Engineer: How does a nanobody grip a site made mostly of strands, where greasy side chains lie beside polar groups that need hydrogen-bond partners? The target is a DUF503 domain-containing protein from Candidatus Cloacimonadota.

Target sequence: MKIGNCVVEIYIPNTSTLKEKRSVIKGLKDRIHNKFNVSISEIDKNDNHKHSTIAFVTVSNSSRYTDKILAQVIKFMEKQKQFEIISYNTEIF

Starting nanobody: QVQLVETGGGLVQPGGSLRLSCTASGFLSDYLAVTWYRQAPGKQRELVAVILMQNGVTNYTDSVRGRFTISRDNTKNMVYLQMNSLKPEDTAVYYCNVLNNTSWGQGTQVTVSS

Modelled complex:
């Protein structure tokens, strides 16, 4: 059994309110749920309209497949125009 | 940090069954994953099972696959570990946790012996 965990810090340059930020985050979560078999949520900076800490988690029987899914989600996030990835950290266990 | 409470452990004969329960001071459904670990005397804590809370996807360590089932009931704020076909090697203290939480509950003792 392998659990892949990734914590991502993002910057959202074009939001003026928490409501606008929440819409960006909801859209991201919906697109990721549609495309990948992961759990994803904002886990910190919920009250900051310019920043978010997002975590996502996946499980599989294979380190290789788990690594692949984590990398694919990060690549998908890098292609989104509504925010920028500041940093991310992955852990498989 | 969230407080976890494990219950349902006991003494059982080989081949027997137990159902462990996990709850928390907050809502388990607010977390990405709930996990079960176990720790036998003199051994490191090992991962047993996981459930992803948003889509219900599960996984298991190889030694319990097909015998153990992790499940959830969000209306009762519970995650369960159903343990069937128990073996002496399953004897351990069982802990549940949520991802990224460093606080552990007291655990629940499972003892499988004839």

Analyst: Every structure and outcome here is predicted, with no measurements involved. Numbering is sequential along each chain, not by an antibody scheme. At the start, binder L32 in CDR1 lies across target S39 to S41, A55 and V57. CDR2 reaches target H33, N37 and V59, while binder L99 in CDR3 meets target N5, V57 and F93.

Engineer: Does N55I make the nanobody less effective at binding?

Analyst: No, it is predicted to be more effective. In CDR2, asparagine hydrogen-bonds to target N37, whereas isoleucine rests against both N37 and V38. Nonpolar contact seems worth more here than that bond. This variant becomes the current lead.

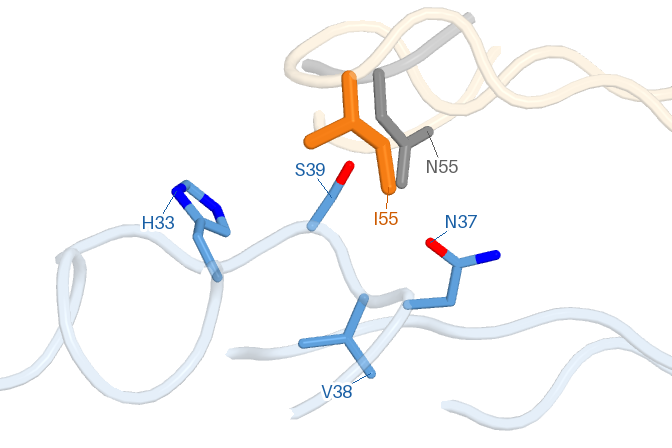
N55I beside target N37 and V38, with the old side chain gray, the new one orange and target residues blue. Dashes in these pictures mark polar contacts in a single prediction; some don't hold up in repeat predictions, and the text doesn't count them.

Engineer: Would L52M with Q54L help or hurt?

Analyst: Hurt badly, in the prediction. In the current lead's CDR2, L52 touches target V59, and Q54 hydrogen-bonds to target H33 and the I40 backbone. A leucine side chain cannot make those bonds, but the variant has no reliable pose to show what changes.

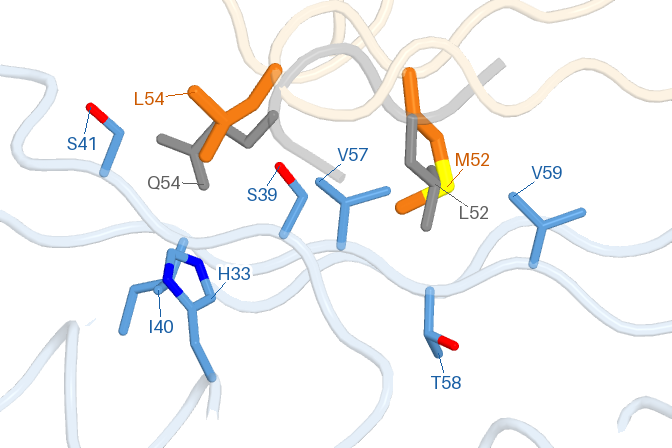
L52M and Q54L near target H33, I40 and V59.

Engineer: Would one expect I55N with N100G to bind less well than the current lead?

Analyst: Yes, weaker binding is expected. Asparagine trades isoleucine's packing for a bond to the target V38 backbone and contact with S39, while binder L32 loses its bond to S39. In CDR3, N100 only grazes target N5 and E91, and glycine makes no lasting contact. The reversal at 55 may be explanation enough.

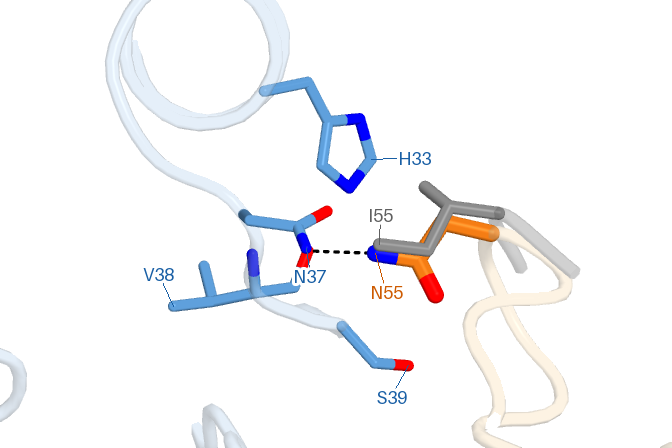
I55N near target N37, V38 and S39.

Engineer: Suppose I introduce I55N with V57G. What happens to binding?

Analyst: Predicted binding falls sharply, and no dependable pose emerges. Isoleucine's packing on target N37 and V38 is given up. Binder V57 only brushes target N37, so any further cost may come from glycine loosening CDR2.

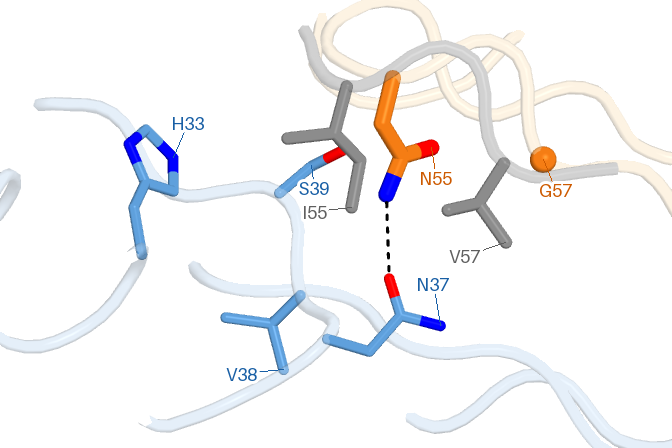
I55N and V57G near target N37 and V38.

Engineer: Does I55N with T58S make the binder less effective?

Analyst: Yes, less effective as modelled. Binder position 55 returns from packing to a hydrogen bond with target N37. Neither threonine nor serine at binder 58 holds a target contact, so losing isoleucine is the likelier cause.

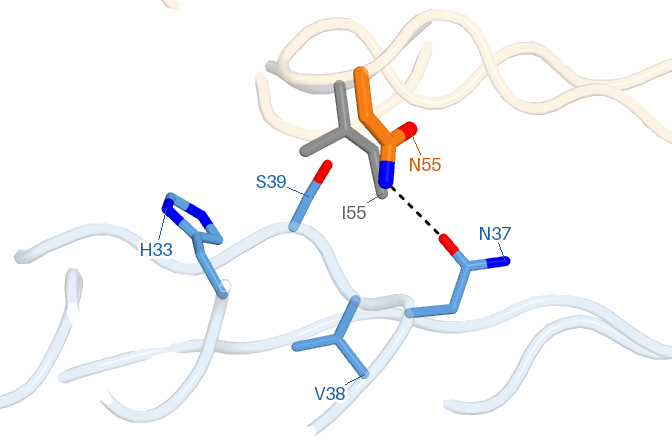
I55N with target H33, N37, V38 and S39.

Engineer: Would N59S with N100S help or hurt?

Analyst: Neither, really, by prediction. Serine at binder 59 keeps asparagine's contacts with target M1 and V59, and position 100 still just skims target N5. The current lead stays, with N55I alone.

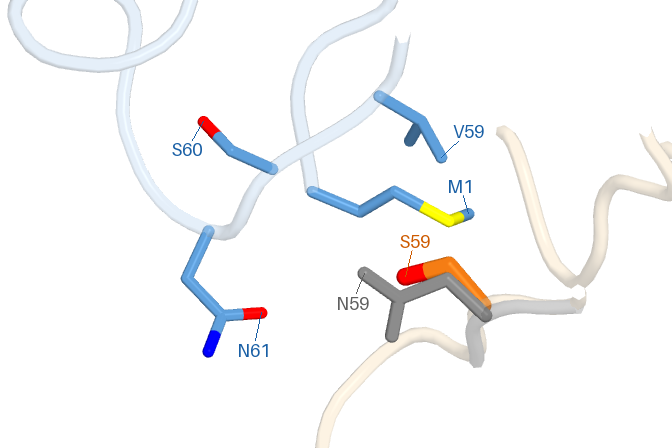
N59S beside target M1 and V59.

Engineer: Should L52M alone be expected to bind less well than the current lead?

Analyst: Yes, much weaker binding is expected. Leucine touches target V59, while the methionine variant cannot be placed with confidence. The longer chain may fit poorly in these surroundings. This mutation could account for the earlier loss with Q54L, leaving that one's effect unknown.

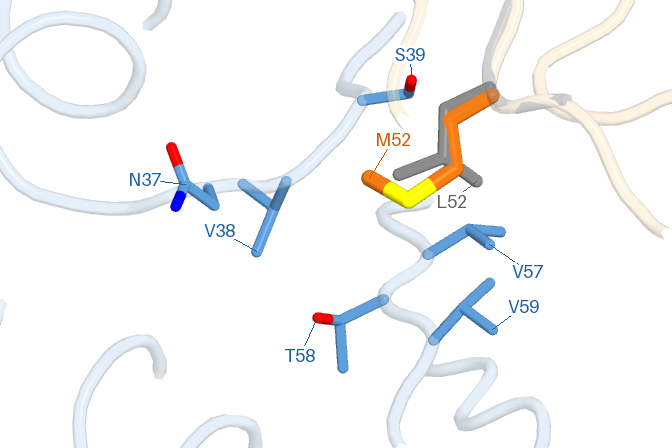
L52M near target V38, S39 and V59.

Engineer: What happens to binding with I55R and L99F?

Analyst: It decreases in the model. Arginine leaves target N37 and V38 to lie against helix residue H33 and bond to its backbone. In CDR3, phenylalanine keeps target V57 but exchanges I3 and F93 for N5 and A55. Both abandon hydrophobic partners, so either could be responsible.

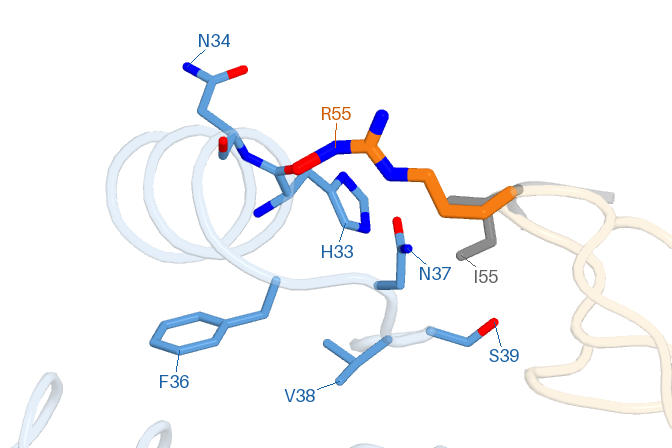
I55R near target H33, N37 and V38.

Engineer: Do A33W and Q54S make the binder less effective?

Analyst: Yes, far less, by prediction, and the pose is uncertain. Binder A33 in CDR1 just reaches target V57 and may lack room for tryptophan. Serine shortens the side chain that bonds to target H33 and I40. Their effects cannot be separated.

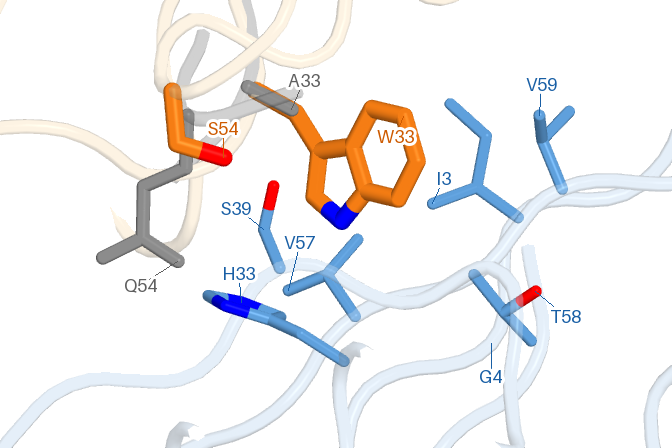
Q54S and A33W, laid onto the earlier design's pose, near target H33, S39 and V57.

Engineer: Would L32P with L52M help or hurt?

Analyst: Help, according to the prediction. Proline keeps leucine's backbone bond to target S39 while releasing I40 and F56. Methionine spreads from target V59 onto V38, S39, V57 and T58. Binder D30 gains a backbone bond to target S41, and binder Y31 and A33 settle against target I43 and V57, respectively.

Since L52M alone fares so poorly, proline apparently reshapes CDR1 in a way that accommodates it. Proline alone is untested. Both mutations join N55I in the current lead.

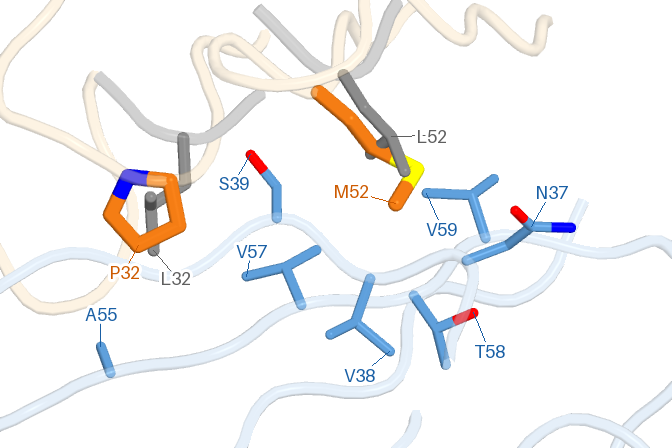
L32P and L52M against target S39, A55, V57 and V59.

Engineer: Is Y31W with P32F expected to bind less well than the current lead?

Analyst: Yes, much weaker binding is predicted. Tryptophan loses tyrosine's hold on target I43. Phenylalanine reaches that residue instead, but backbone bonds from binder D30 and Q54 to target S41 and S39 disappear. The added bulk may push the loops out of alignment.

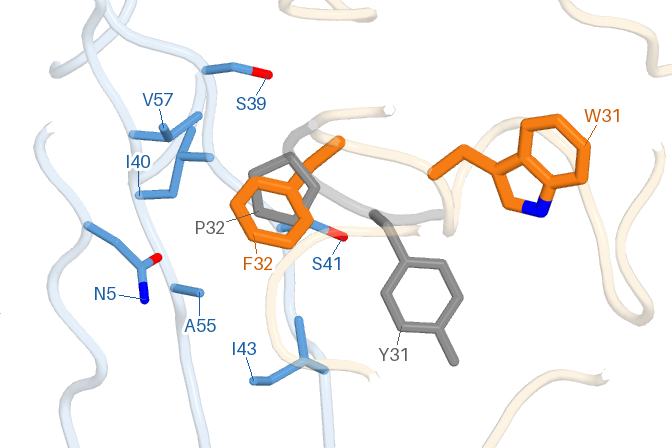
P32F and Y31W near target S39, S41 and I43.

Engineer: If I introduce T35D, what happens to binding?

Analyst: Computed binding drops steeply. Both side chains at this CDR1 position only graze target I3, but binder P32, M52 and L99 lose contact with target S41, T58 and V57, respectively. Sheltering a charge from water beside a hydrophobic patch is probably costly.

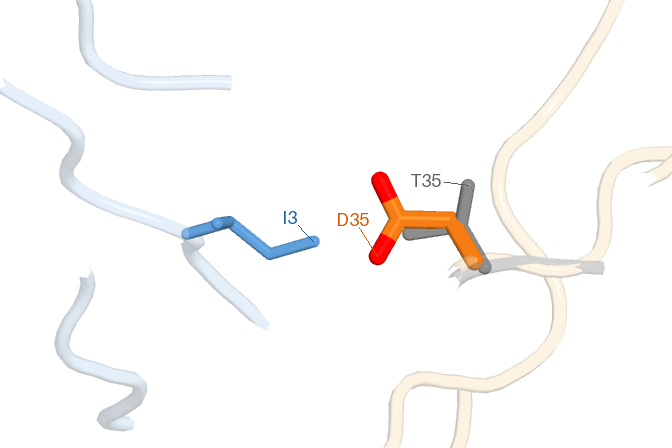
T35D beside target I3.

Engineer: Do P32V and N59W render the binder less effective?

Analyst: Yes, far less effective as modelled. Valine removes proline's constraint next to target S39, and tryptophan replaces an asparagine that touches target M1 and V59 and bonds to N61. Without a trustworthy pose, the cause stays open.

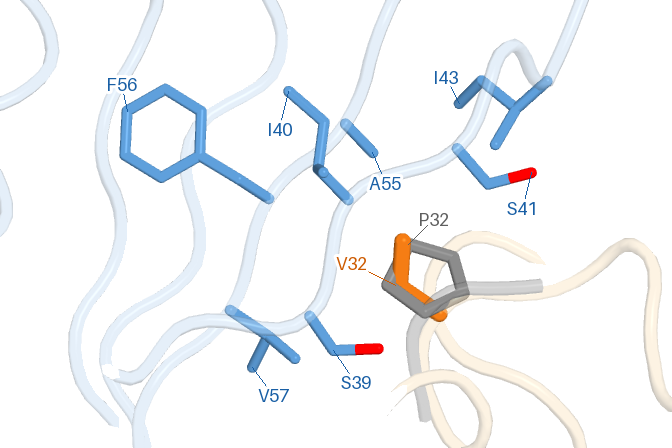
P32V near target S39, A55 and V57.

Engineer: Would P32I with N59S help or hurt?

Analyst: They are predicted to hurt greatly, leaving no convincing pose. The current lead's bonds to target S39 and N61 come from these positions. N59S is tolerated in an earlier pairing, which points toward the loss of proline, although N59 lacks the N61 bond in that earlier lead.

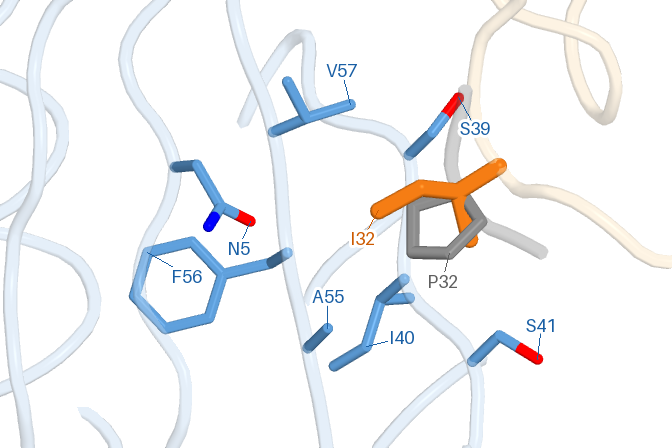
P32I near target S39, S41 and V57.

Engineer: Should I expect I55H with N100Y to bind less well than the current lead?

Analyst: Yes, far weaker binding is expected. Histidine shifts from target N37 and V38 to H33. Tyrosine keeps target V7 but forfeits the bond that binder N100 now makes to target N5. Binder D30 and Q54 also lose bonds to the target strand. Either mutation may contribute.

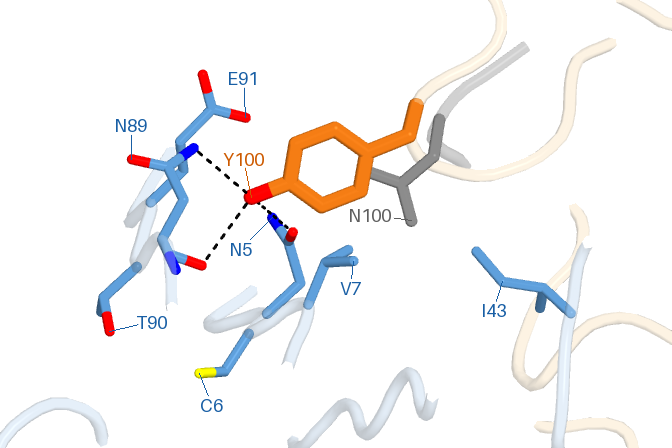
N100Y near target N5 and V7.

Engineer: Suppose I make P32Y and Q54S. What happens to binding?

Analyst: Predicted binding decreases. Tyrosine covers more target surface than proline and bonds to N5, while serine keeps glutamine's bonds to target S39 and adds others to H33 and I40. Those gains don't explain the result, though binder Y31 and A33 lose their packing, suggesting a displaced CDR1.

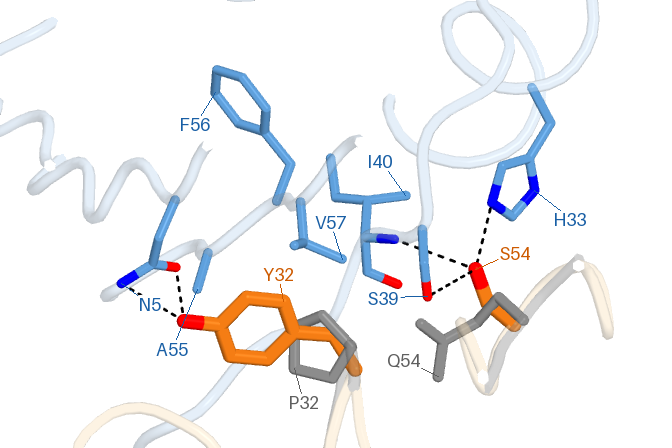
P32Y and Q54S near target N5, H33, S39 and I40.

Engineer: Does I55Y alone make the binder less effective?

Analyst: Yes, far less, in the prediction. The ring meets target H33 instead of N37 and V38, and bonds from binder D30 to target S41 and binder Q54 to target S39 vanish. Reaching the helix appears to be no substitute for isoleucine's fit against the target loop.

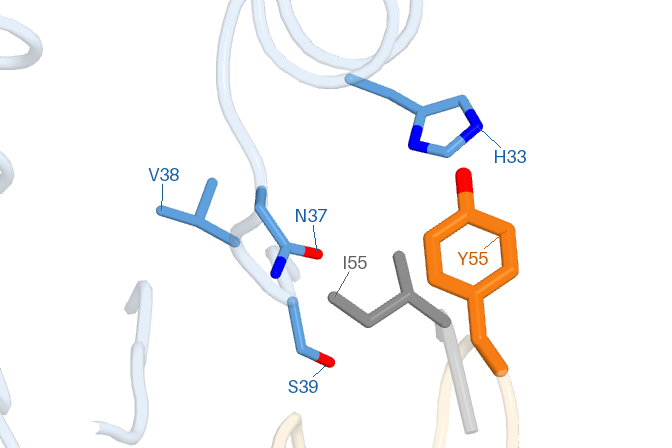
I55Y near target H33, N37 and V38.

Engineer: Would A33L with N100F help or hurt?

Analyst: Hurt severely, as computed. Leucine adds target I3 to alanine's contact with V57. Phenylalanine spreads over target N5, V7, I43 and A55 but cannot keep the N5 hydrogen bond. Binder Y31, P32 and V50 lose the very partners these residues gain, which suggests crowding.

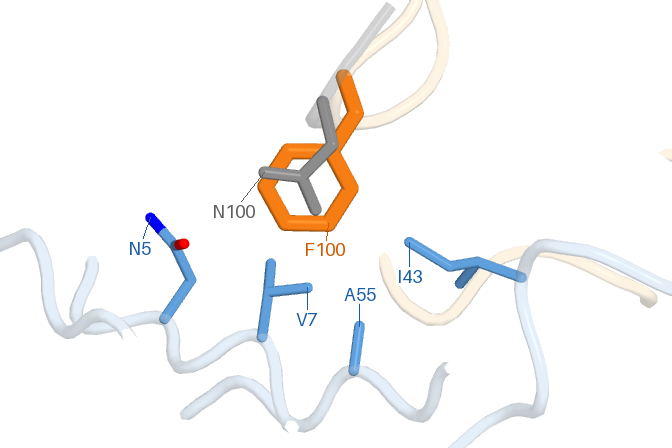
N100F among target N5, V7, I43 and A55.

Engineer: Would D30Q with V57Q be expected to bind less well than the current lead?

Analyst: No, much better binding is predicted. In CDR1, Q30 keeps aspartate's backbone bond to target S41, and also lies against I43 and bonds to its backbone. In CDR2, Q57 bonds to target N37, where valine has no stable contact. Binder I55 extends onto target H33 and S39, though binder Q54 gives up a bond to S39. Glutamine's reach plausibly helps at both positions, but neither is tested alone. Both are carried forward.

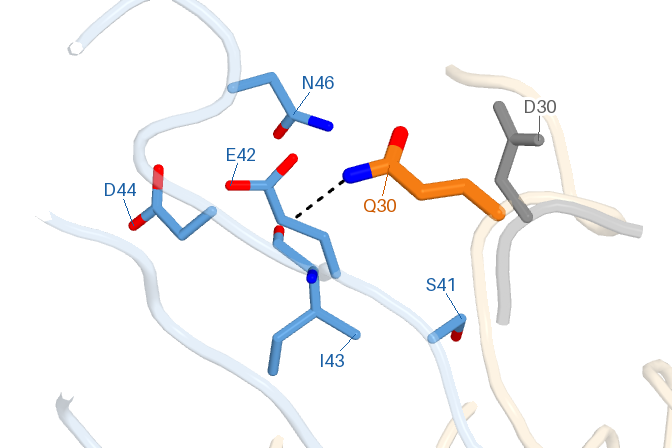
D30Q beside target S41 and I43.

Engineer: Which design comes out best overall?

Analyst: The one carrying D30Q, L32P, L52M, N55I and V57Q. It is predicted to bind far better than the start, with a confidently modelled interface.

Its sequence: QVQLVETGGGLVQPGGSLRLSCTASGFLSQYPAVTWYRQAPGKQRELVAVIMMQIGQTNYTDSVRGRFTISRDNTKNMVYLQMNSLKPEDTAVYYCNVLNNTSWGQGTQVTVSS

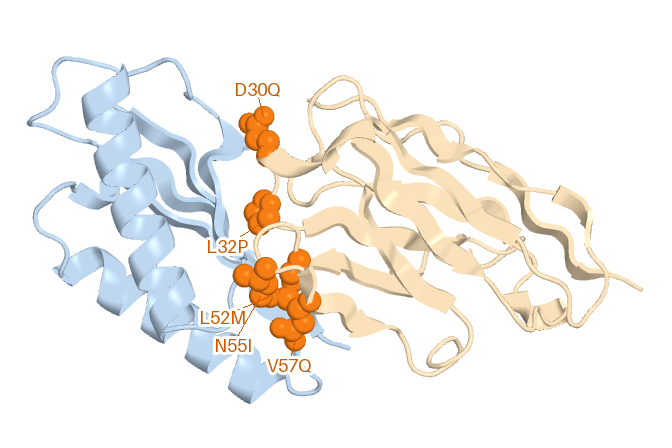
The whole final complex, with the target pale blue, the binder pale orange and side chains that differ from the start as orange spheres.

Engineer: What does this target want from a binder?

Analyst: The predictions favor hydrogen bonds along the target strand from S39 to I43, supplied by binder Q30, P32 and Q54, beside nonpolar cover for target I3, V57, V59 and F93 from binder A33, L47, V50, M52 and L99.

On the binder, they favor proline at 32 paired with methionine at 52, and isoleucine at 55 against target N37 and V38. Neutral amides appear to suit the polar partners: the glutamines at binder 30 and 57, taken together, and N100 facing target N5.

They disfavor methionine at binder 52 without that proline, aspartate at 35, and asparagine or tyrosine at 55. Variants with bulkier residues at 31, 32, 33 or 100 also fare worse, though always alongside another mutation. Extra contact seems to bring little when it displaces neighboring side chains or breaks the backbone bonds to the strand.